Nanobody substitutions against a Thermoplasmatales PIN domain-containing protein

The target is a PIN domain-containing protein from Thermoplasmatales.

Target sequence: MEKKYLIDGASLIKIFLIKPDSAIDFIENSCIIESCYSEIGDLISNRCSMEEAEDEKARITSLGDDLIDILKSVEIVPVLWDDFKTMLNIAIYKKLNFKEVSYLWAAKENKLILITDSQRISKAAVELDITAKTVEDI

Starting nanobody sequence: QVQLVETGGGLVQPGGSLRLSCTASGFTLSSSSTTWYRQAPGKQRELVAVIRFISGSTNYTDSVRGRFTISRDNTKNMVYLQMNSLKPEDTAVYYCNVAFPPSWGQGTQVTVSS

The two are predicted to dock like this:
């Protein structure tokens, strides 16, 4: 099945929060890149470490388990080592970090619509002829 | 808005059974994991059981494992907690919770006493 979207970690979480009844169908038509795992892992671990109440820690941990299940079900598109120099030049020229470039490059190489709320990524996407949308746009 | 309603609480003798139900309006319970929590007087709310929406797997806190069963009926949009071999220590207000979007019910009282 050909995929249509590339979604970043924050947007993956957001679609389940604001569009829960359609989120599964959406992610079946979507891809992530491998760094999405660490994005989501950091979000959960940081949120849990800031929390003092044990029932809230349990809720956040359970949310993390759900996100693991979601991530196991989403196709991963590779960001290849062979592209490293090209991506580094884009990162330097556009003043982006390497995670931001990784999403842009993966979307361009695989002809995917990038789903992100990042204004930095969206601005760069326009300049690189990559279609970017927010979760609200879908 | 998402509205969750717990039913099935009541007074029961030790060793007895109860079945709690969680229903939702404005939301399909199979679209999110459903968790039962309980809060005993003077205690923090604690996780009791969870049913995961993607895998369907279940998990339980140690004190109820083997006695309580969480299940889901997608055709009725309901999640249940079957509570067997009830003990006085199970006395609490029981809440259902969904994570996506975050929502809580108002709770149902379970009292286990002779």
């Amino acid at each position: 099945m050909e995929k249509k979207y590339l979604i970043d970690g924050a947007s993956l979480i957001k679609i389940f929060l604001i569009k829960p009844d359609s989120a599964i169908d959406f992610i079946e038509n979507s891809c992530i890149i491998e760094s999405c795992y660490s994005e989501i892992g950091d979000l959960i671990s940081n949120r849990c470490s800031m929390e003092e109440a044990e029932d809230e820690k349990a809720r956040i941990t359970s949310l993390g388990d759900d996100l693991i299940d979601i991530l196991k079900s989403v196709e991963i598109v590779p960001v290849l080592w062979d592209d490293f120099k090209t991506m580094l030049n884009i990162a330097i020229y556009k003043k982006l970090n390497f995670k931001e470039v990784s999403y842009l490059w993966a979307a361009k190489e695989n002809k995917l619509i990038l789903i992100t709320d990042s204004q930095r990524i969206s601005k760069a996407a326009v300049e690189l002829d990559i279609t970017a949308k927010t979760v609200e746009d879908i | 808005q998402v509205q969750l309603v717990e039913t099935g609480g009541g007074l029961v003798q030790p060793g007895g059974s109860l079945r709690l139900s969680c229903t939702a309006s404005g939301f399909t319970l199979s679209s999110s994991s459903t968790t039962w929590y309980r809060q005993a007087p003077g205690k923090q709310r604690e996780l009791v059981a969870v049913i995961r929406f993607i895998s369907g797997s279940t998990n339980y806190t140690d004190s109820v494992r083997g006695r309580f069963t969480i299940s889901r009926d997608n055709t009725k949009n309901m999640v249940y907690l079957q509570m067997n071999s009830l003990k006085p220590e199970d006395t609490a207000v029981y809440y259902c919770n969904v994570a996506f979007p975050p929502s809580w019910g108002q709770g149902t009282q379970v009292t286990v006493s002779s």

All structures here are computed models, and the effects on binding are predicted from them rather than measured.

Trial 1 makes S31G/R52F/P101N in the binder and scores below the starting design. The variant has no reliable pose, so only the old contacts offer clues. Binder S31 hydrogen-bonds to target D21, P101 rests against target P20, and R52 hydrogen-bonds to target S62 and forms salt bridges with D65 and D66. Phenylalanine plausibly suits that acidic patch poorly, but its effect cannot be separated from the others.

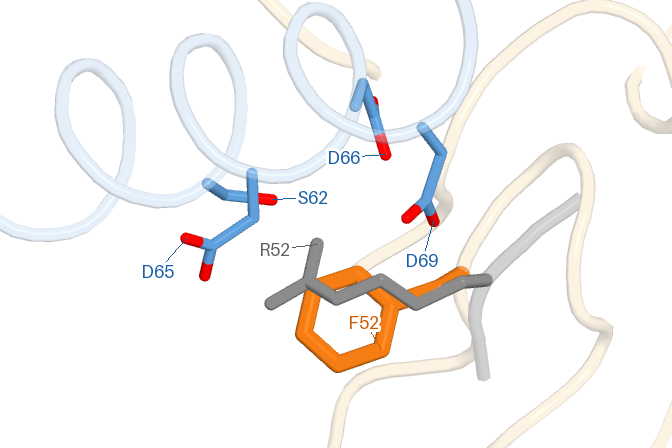
R52F near target S62, D65, D66 and D69, with the old side chain in gray, the new one in orange and target residues in blue. Dashes in these pictures mark polar contacts in a single prediction; the description keeps to bonds found in a majority of the models.

Trial 2, S31K/A99S, is predicted to strengthen binding. Binder K31 hydrogen-bonds to the backbone of target D21, the serine's former partner, and brings positive charge to an acidic area. A99 only grazes the target, whereas the hydroxyl of S99 hydrogen-bonds to target D66. Binder Q44 and F100 also gain packing against target E54 and D66, respectively. Either substitution could be responsible, and both are carried forward.

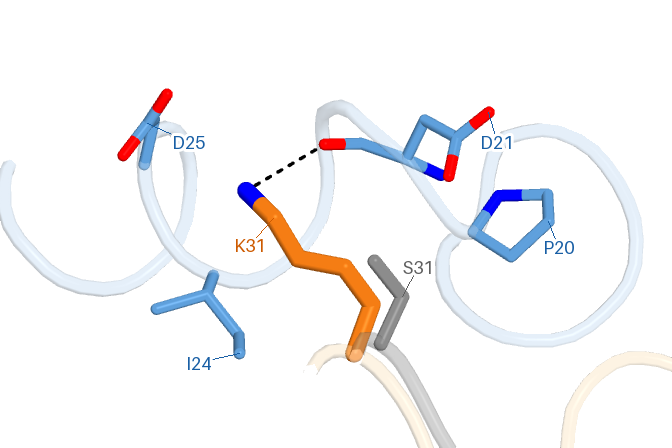
S31K beside target P20, D21, I24 and D25.

Trial 3 introduces N97S alone, and predicted binding is much weaker than for the best design so far. N97, in the binder's CDR3 loop, only brushes target R59, yet the serine variant cannot be placed with confidence. The contacts do not explain this; the asparagine may help support the loop's shape.

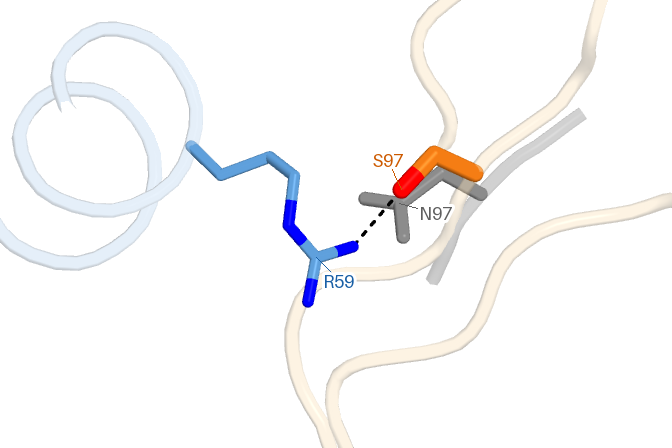
N97S near target R59.

Trial 4, I54P/N97G, scores far below the best design so far. Binder I54, in CDR2, lies against target I24, D69 and I70, and the variant has no dependable pose to compare. Proline restricts the backbone and glycine loosens it, so either could disturb its loop.

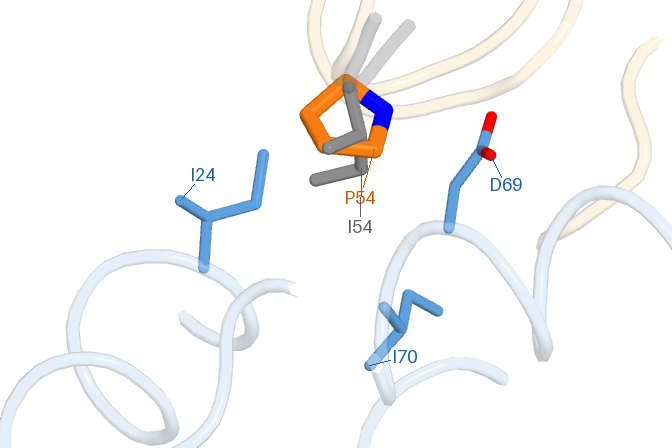
I54P laid onto the earlier design's pose, with target I24, D69 and I70.

Trial 5 combines T28Y/T35I/N97M and is predicted to weaken binding greatly. The original binder residues sit at the margins of contact: T28 by target D21, T35 by S62 and N97 by R59. Larger, less polar side chains may fit poorly there, but the variant's placement is too uncertain to tell.

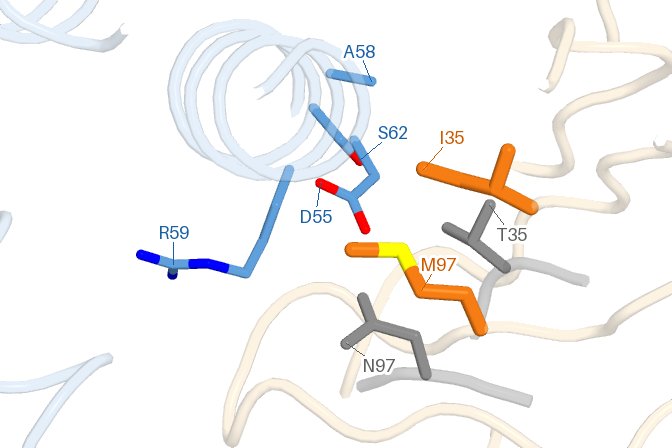
N97M and T35I with target D55, A58, R59 and S62.

In trial 6, V50I/R52Y/F100N gives much weaker predicted binding. Binder V50 hardly reaches target S62, but R52 pairs with target D65 and D66, and F100 sits among the target's hydrophobic F16, L17, L63, L67 and I70. No trustworthy pose emerges. Removing a positive charge from the acidic patch while putting an amide into the hydrophobic one is a likely cause.

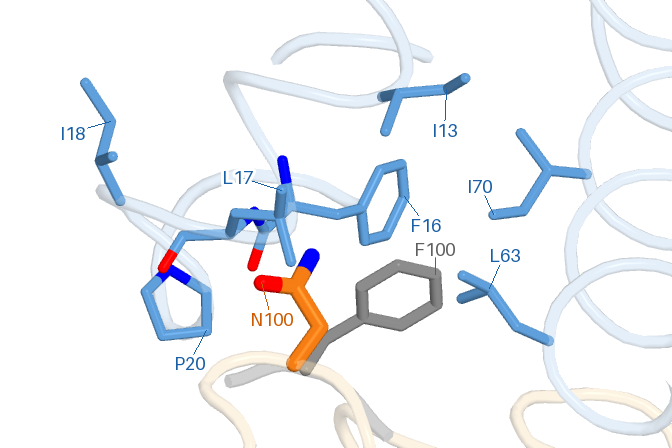
F100N laid onto the earlier design's pose, with target residues including F16, L17, L63 and I70.

Trial 7, G26P/N97G, scores far below the best design so far. Binder G26 and N97 make only glancing contact with target D21 and R59, respectively, and the variant cannot be positioned reliably. Altered backbone flexibility is a possible reason, and the result agrees with the sensitivity of position 97 in trial 3.

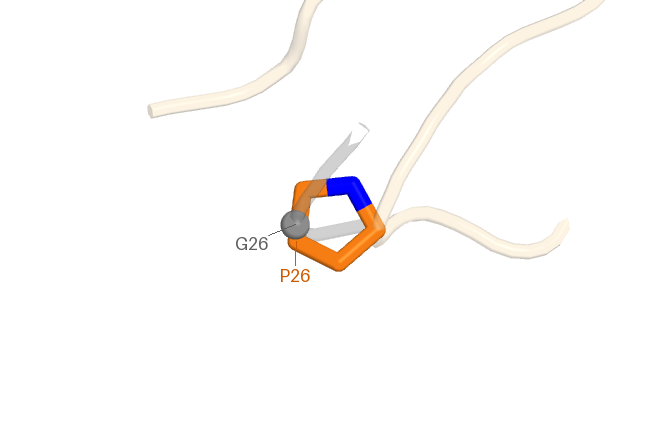
G26P, with no target residue close enough to be drawn.

Trial 8 makes F53L/F100W, which is predicted to weaken binding sharply. Binder F53 packs against target F16, I24, D66 and I70, sharing much of that surface with F100. Both replacements are hydrophobic, yet the modelled pose is uncertain, suggesting that size and shape matter here as well.

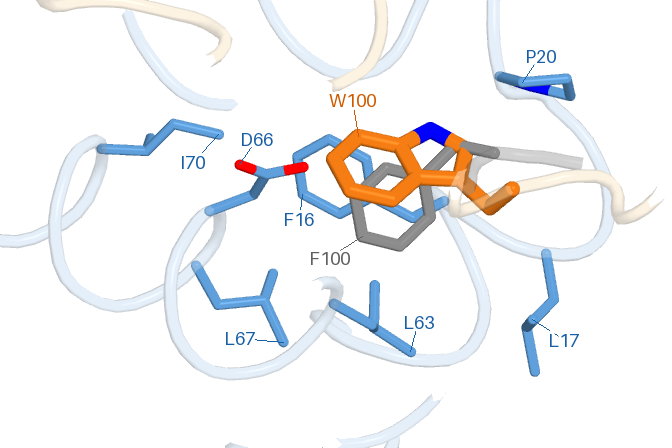
F100W among target residues including F16, L17, L63, L67 and I70.

Trial 9 makes P101N alone, and predicted binding is much stronger. Binder P101 leans on target P20, while N101 hydrogen-bonds through its own backbone to target R59. Binder S32 and the backbone of S33 gain hydrogen bonds to target D66, and K31 now meets target I24. In exchange, binder Y37 and R52 lose hydrogen bonds to the target backbone, and Q44 leaves target E54. Removing the proline ring may let CDR3 relax and the interface reseat. P101N is carried forward; in trial 1, its companions or the different background apparently hid its value.

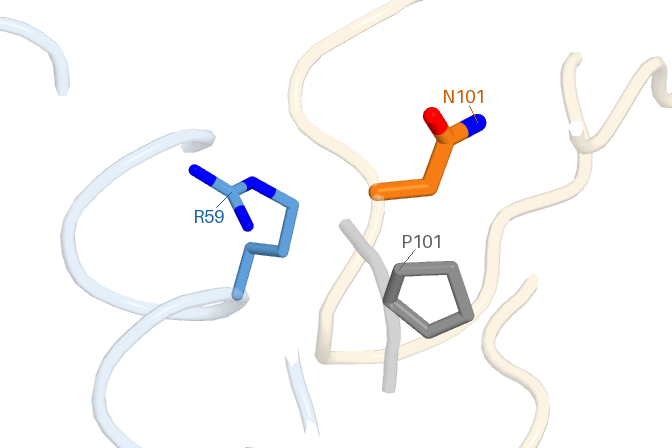
P101N near target R59, with the old binder laid onto the new pose.

Trial 10, K31W/F100Y, scores far below the best design so far, now S31K/A99S/P101N. Binder K31 contacts target D21 and I24, and F100 lies against target F16, L17 and P20. The variant trades a charge for a bulky ring and adds a hydroxyl near a nonpolar surface, but without a credible pose the cause stays open.

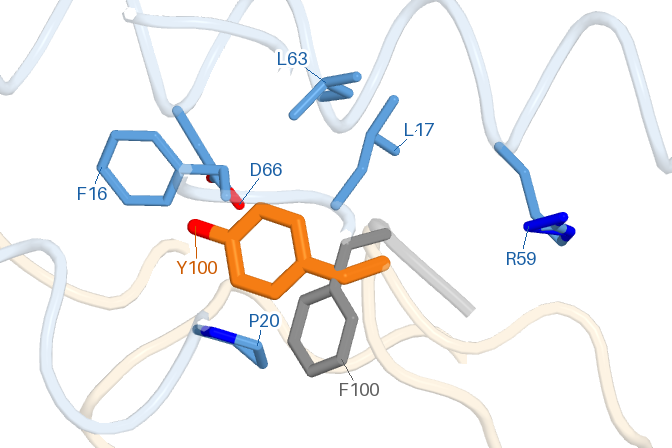
F100Y with target F16, L17, P20, R59, L63 and D66.

In trial 11, F27I/F100Y is predicted to weaken binding. Binder F27 packs against target P20, whereas the smaller I27 only skims D21. Y100 keeps the phenylalanine's contacts with target F16, L17 and P20, but binder N101 loses its backbone hydrogen bond to target R59. Either loss could contribute.

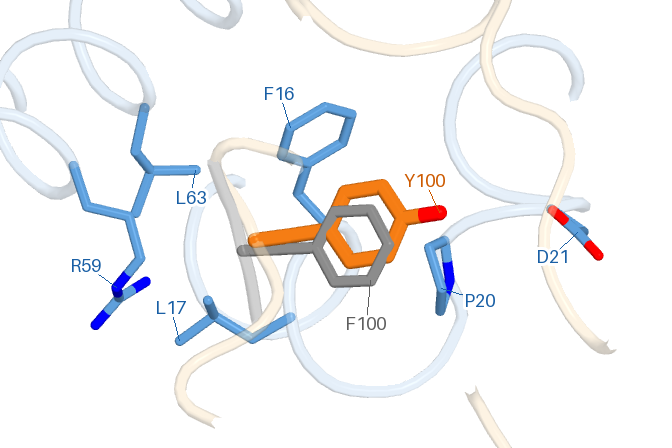
F100Y with target F16, L17, P20, D21, R59 and L63.

Trial 12, I54L/N101Y, gives far weaker predicted binding. Binder L54 keeps the isoleucine's contacts with target D69 and I70. Y101 gives up the bond to target R59 to pack against L17 and hydrogen-bond to its backbone. Binder F100 and P102 gain packing, but in CDR1, T28 loses a backbone hydrogen bond to target D21 and K31 loses packing against D21 and I24. The gains in CDR3 seem not to repay these losses.

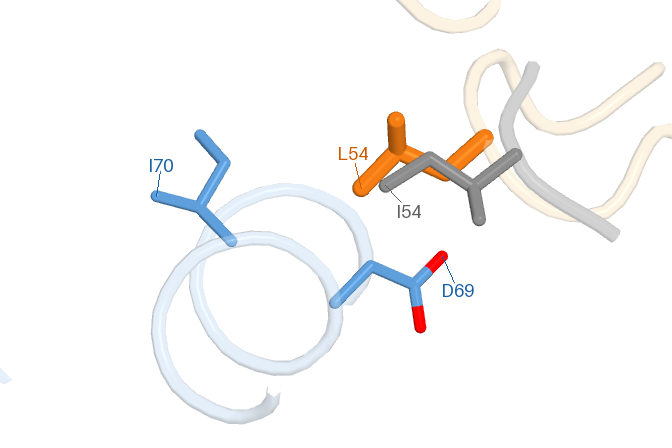
I54L beside target D69 and I70.

Trial 13 makes K31W/I54F/F100Y and scores above the best design so far. Where binder K31 lies by target D21 and I24, W31 spreads its ring across target F16, I24, L63, D66 and I70 and hydrogen-bonds to the backbone of P20. Other binder contacts recede: F54 barely reaches target D69 and I70, Y100 keeps only P20, and F27, T28 and F53 lose contacts with target P20, D21 and I24, respectively.

Covering the hydrophobic patch with tryptophan plausibly outweighs these losses. Yet this variant differs from trial 10 only by I54F, so that substitution is decisive in this background. Its own slight contacts do not explain why; it may permit a pose in which W31 fits. All three substitutions are carried forward.

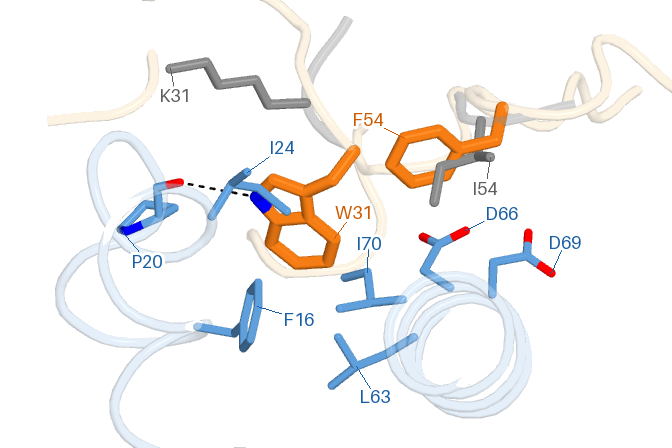
K31W and I54F with target F16, P20, I24, L63, D66, D69 and I70.

Trial 14, P102W, is predicted to weaken binding greatly. Binder P102 makes only marginal contact with target E56 and R59, and the tryptophan variant has no convincing placement. The large ring may lack room, or CDR3 may depend on this proline for its shape.

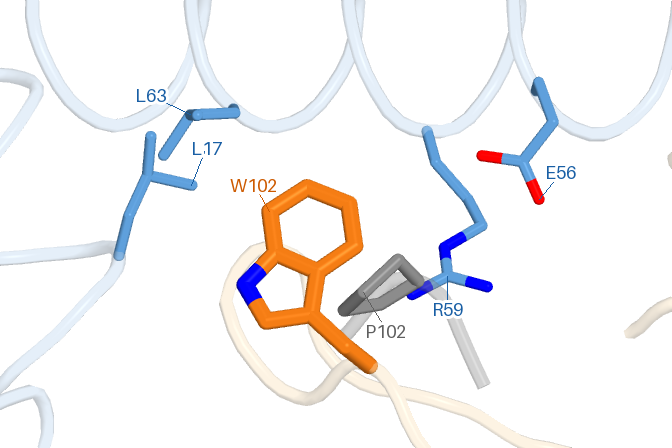
P102W near target L17, E56, R59 and L63.

In trial 15, G26Y/W31R scores far below the best design so far. Binder position 26 stays at the fringe of target D21. R31 forms a salt bridge with target D25, hydrogen-bonds to the backbone of D21 and still meets I24, but abandons the tryptophan's packing against F16, L63, D66 and I70. Binder F53 gains contact with target I24, D66 and I70. The new contacts appear not to replace the large ring, although G26Y may share the blame.

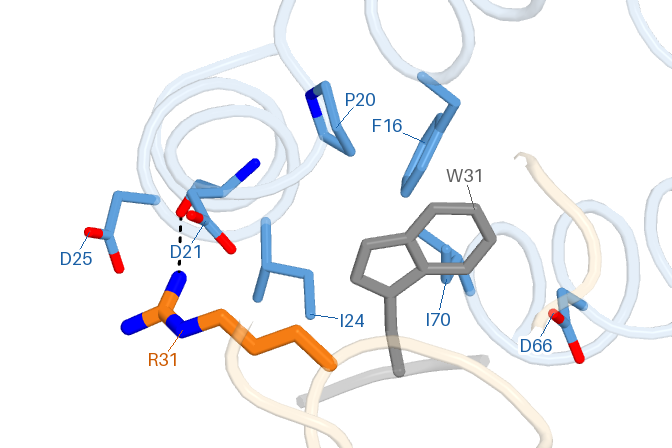
W31R with target residues including F16, D21, I24, D25 and I70.

The best design overall comes from trial 13. It carries S31W/I54F/A99S/F100Y/P101N relative to the start, its predicted binding is much stronger, and its interface is modelled with confidence.

Final sequence: QVQLVETGGGLVQPGGSLRLSCTASGFTLSWSSTTWYRQAPGKQRELVAVIRFFSGSTNYTDSVRGRFTISRDNTKNMVYLQMNSLKPEDTAVYYCNVSYNPSWGQGTQVTVSS

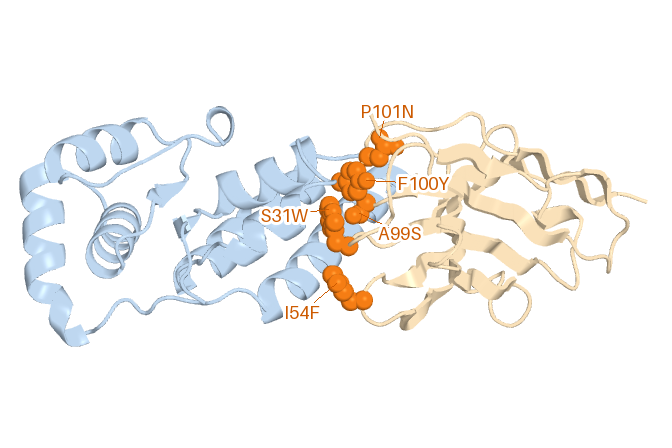
The whole final complex, with the target in pale blue, the binder in pale orange and side chains that differ from the start as orange spheres.

The predictions favor a binder that covers the target's hydrophobic F16, I24, L63 and I70 with a large aromatic side chain, here W31 accompanied by F54, while Y100 rests on target P20. They also favor polar partners for the acidic residues alongside: binder S32, S33 and S99 hydrogen-bond to target D66, and R52 forms salt bridges with D66 and D69. In the binder's framework, Y37, R45 and W104 gather at target D55, with R45 supplying the opposite charge, and L47 meets target A58.

In CDR3, the predictions favor asparagine at 97 and 101 and proline at 102, so light contact does not make a position safe to change. They disfavor serine at 97, proline at 101 and tryptophan at 102. Less certainly, since these come with other substitutions, they argue against an aromatic residue in place of R52, asparagine at 100, tyrosine at 101 and arginine in place of W31.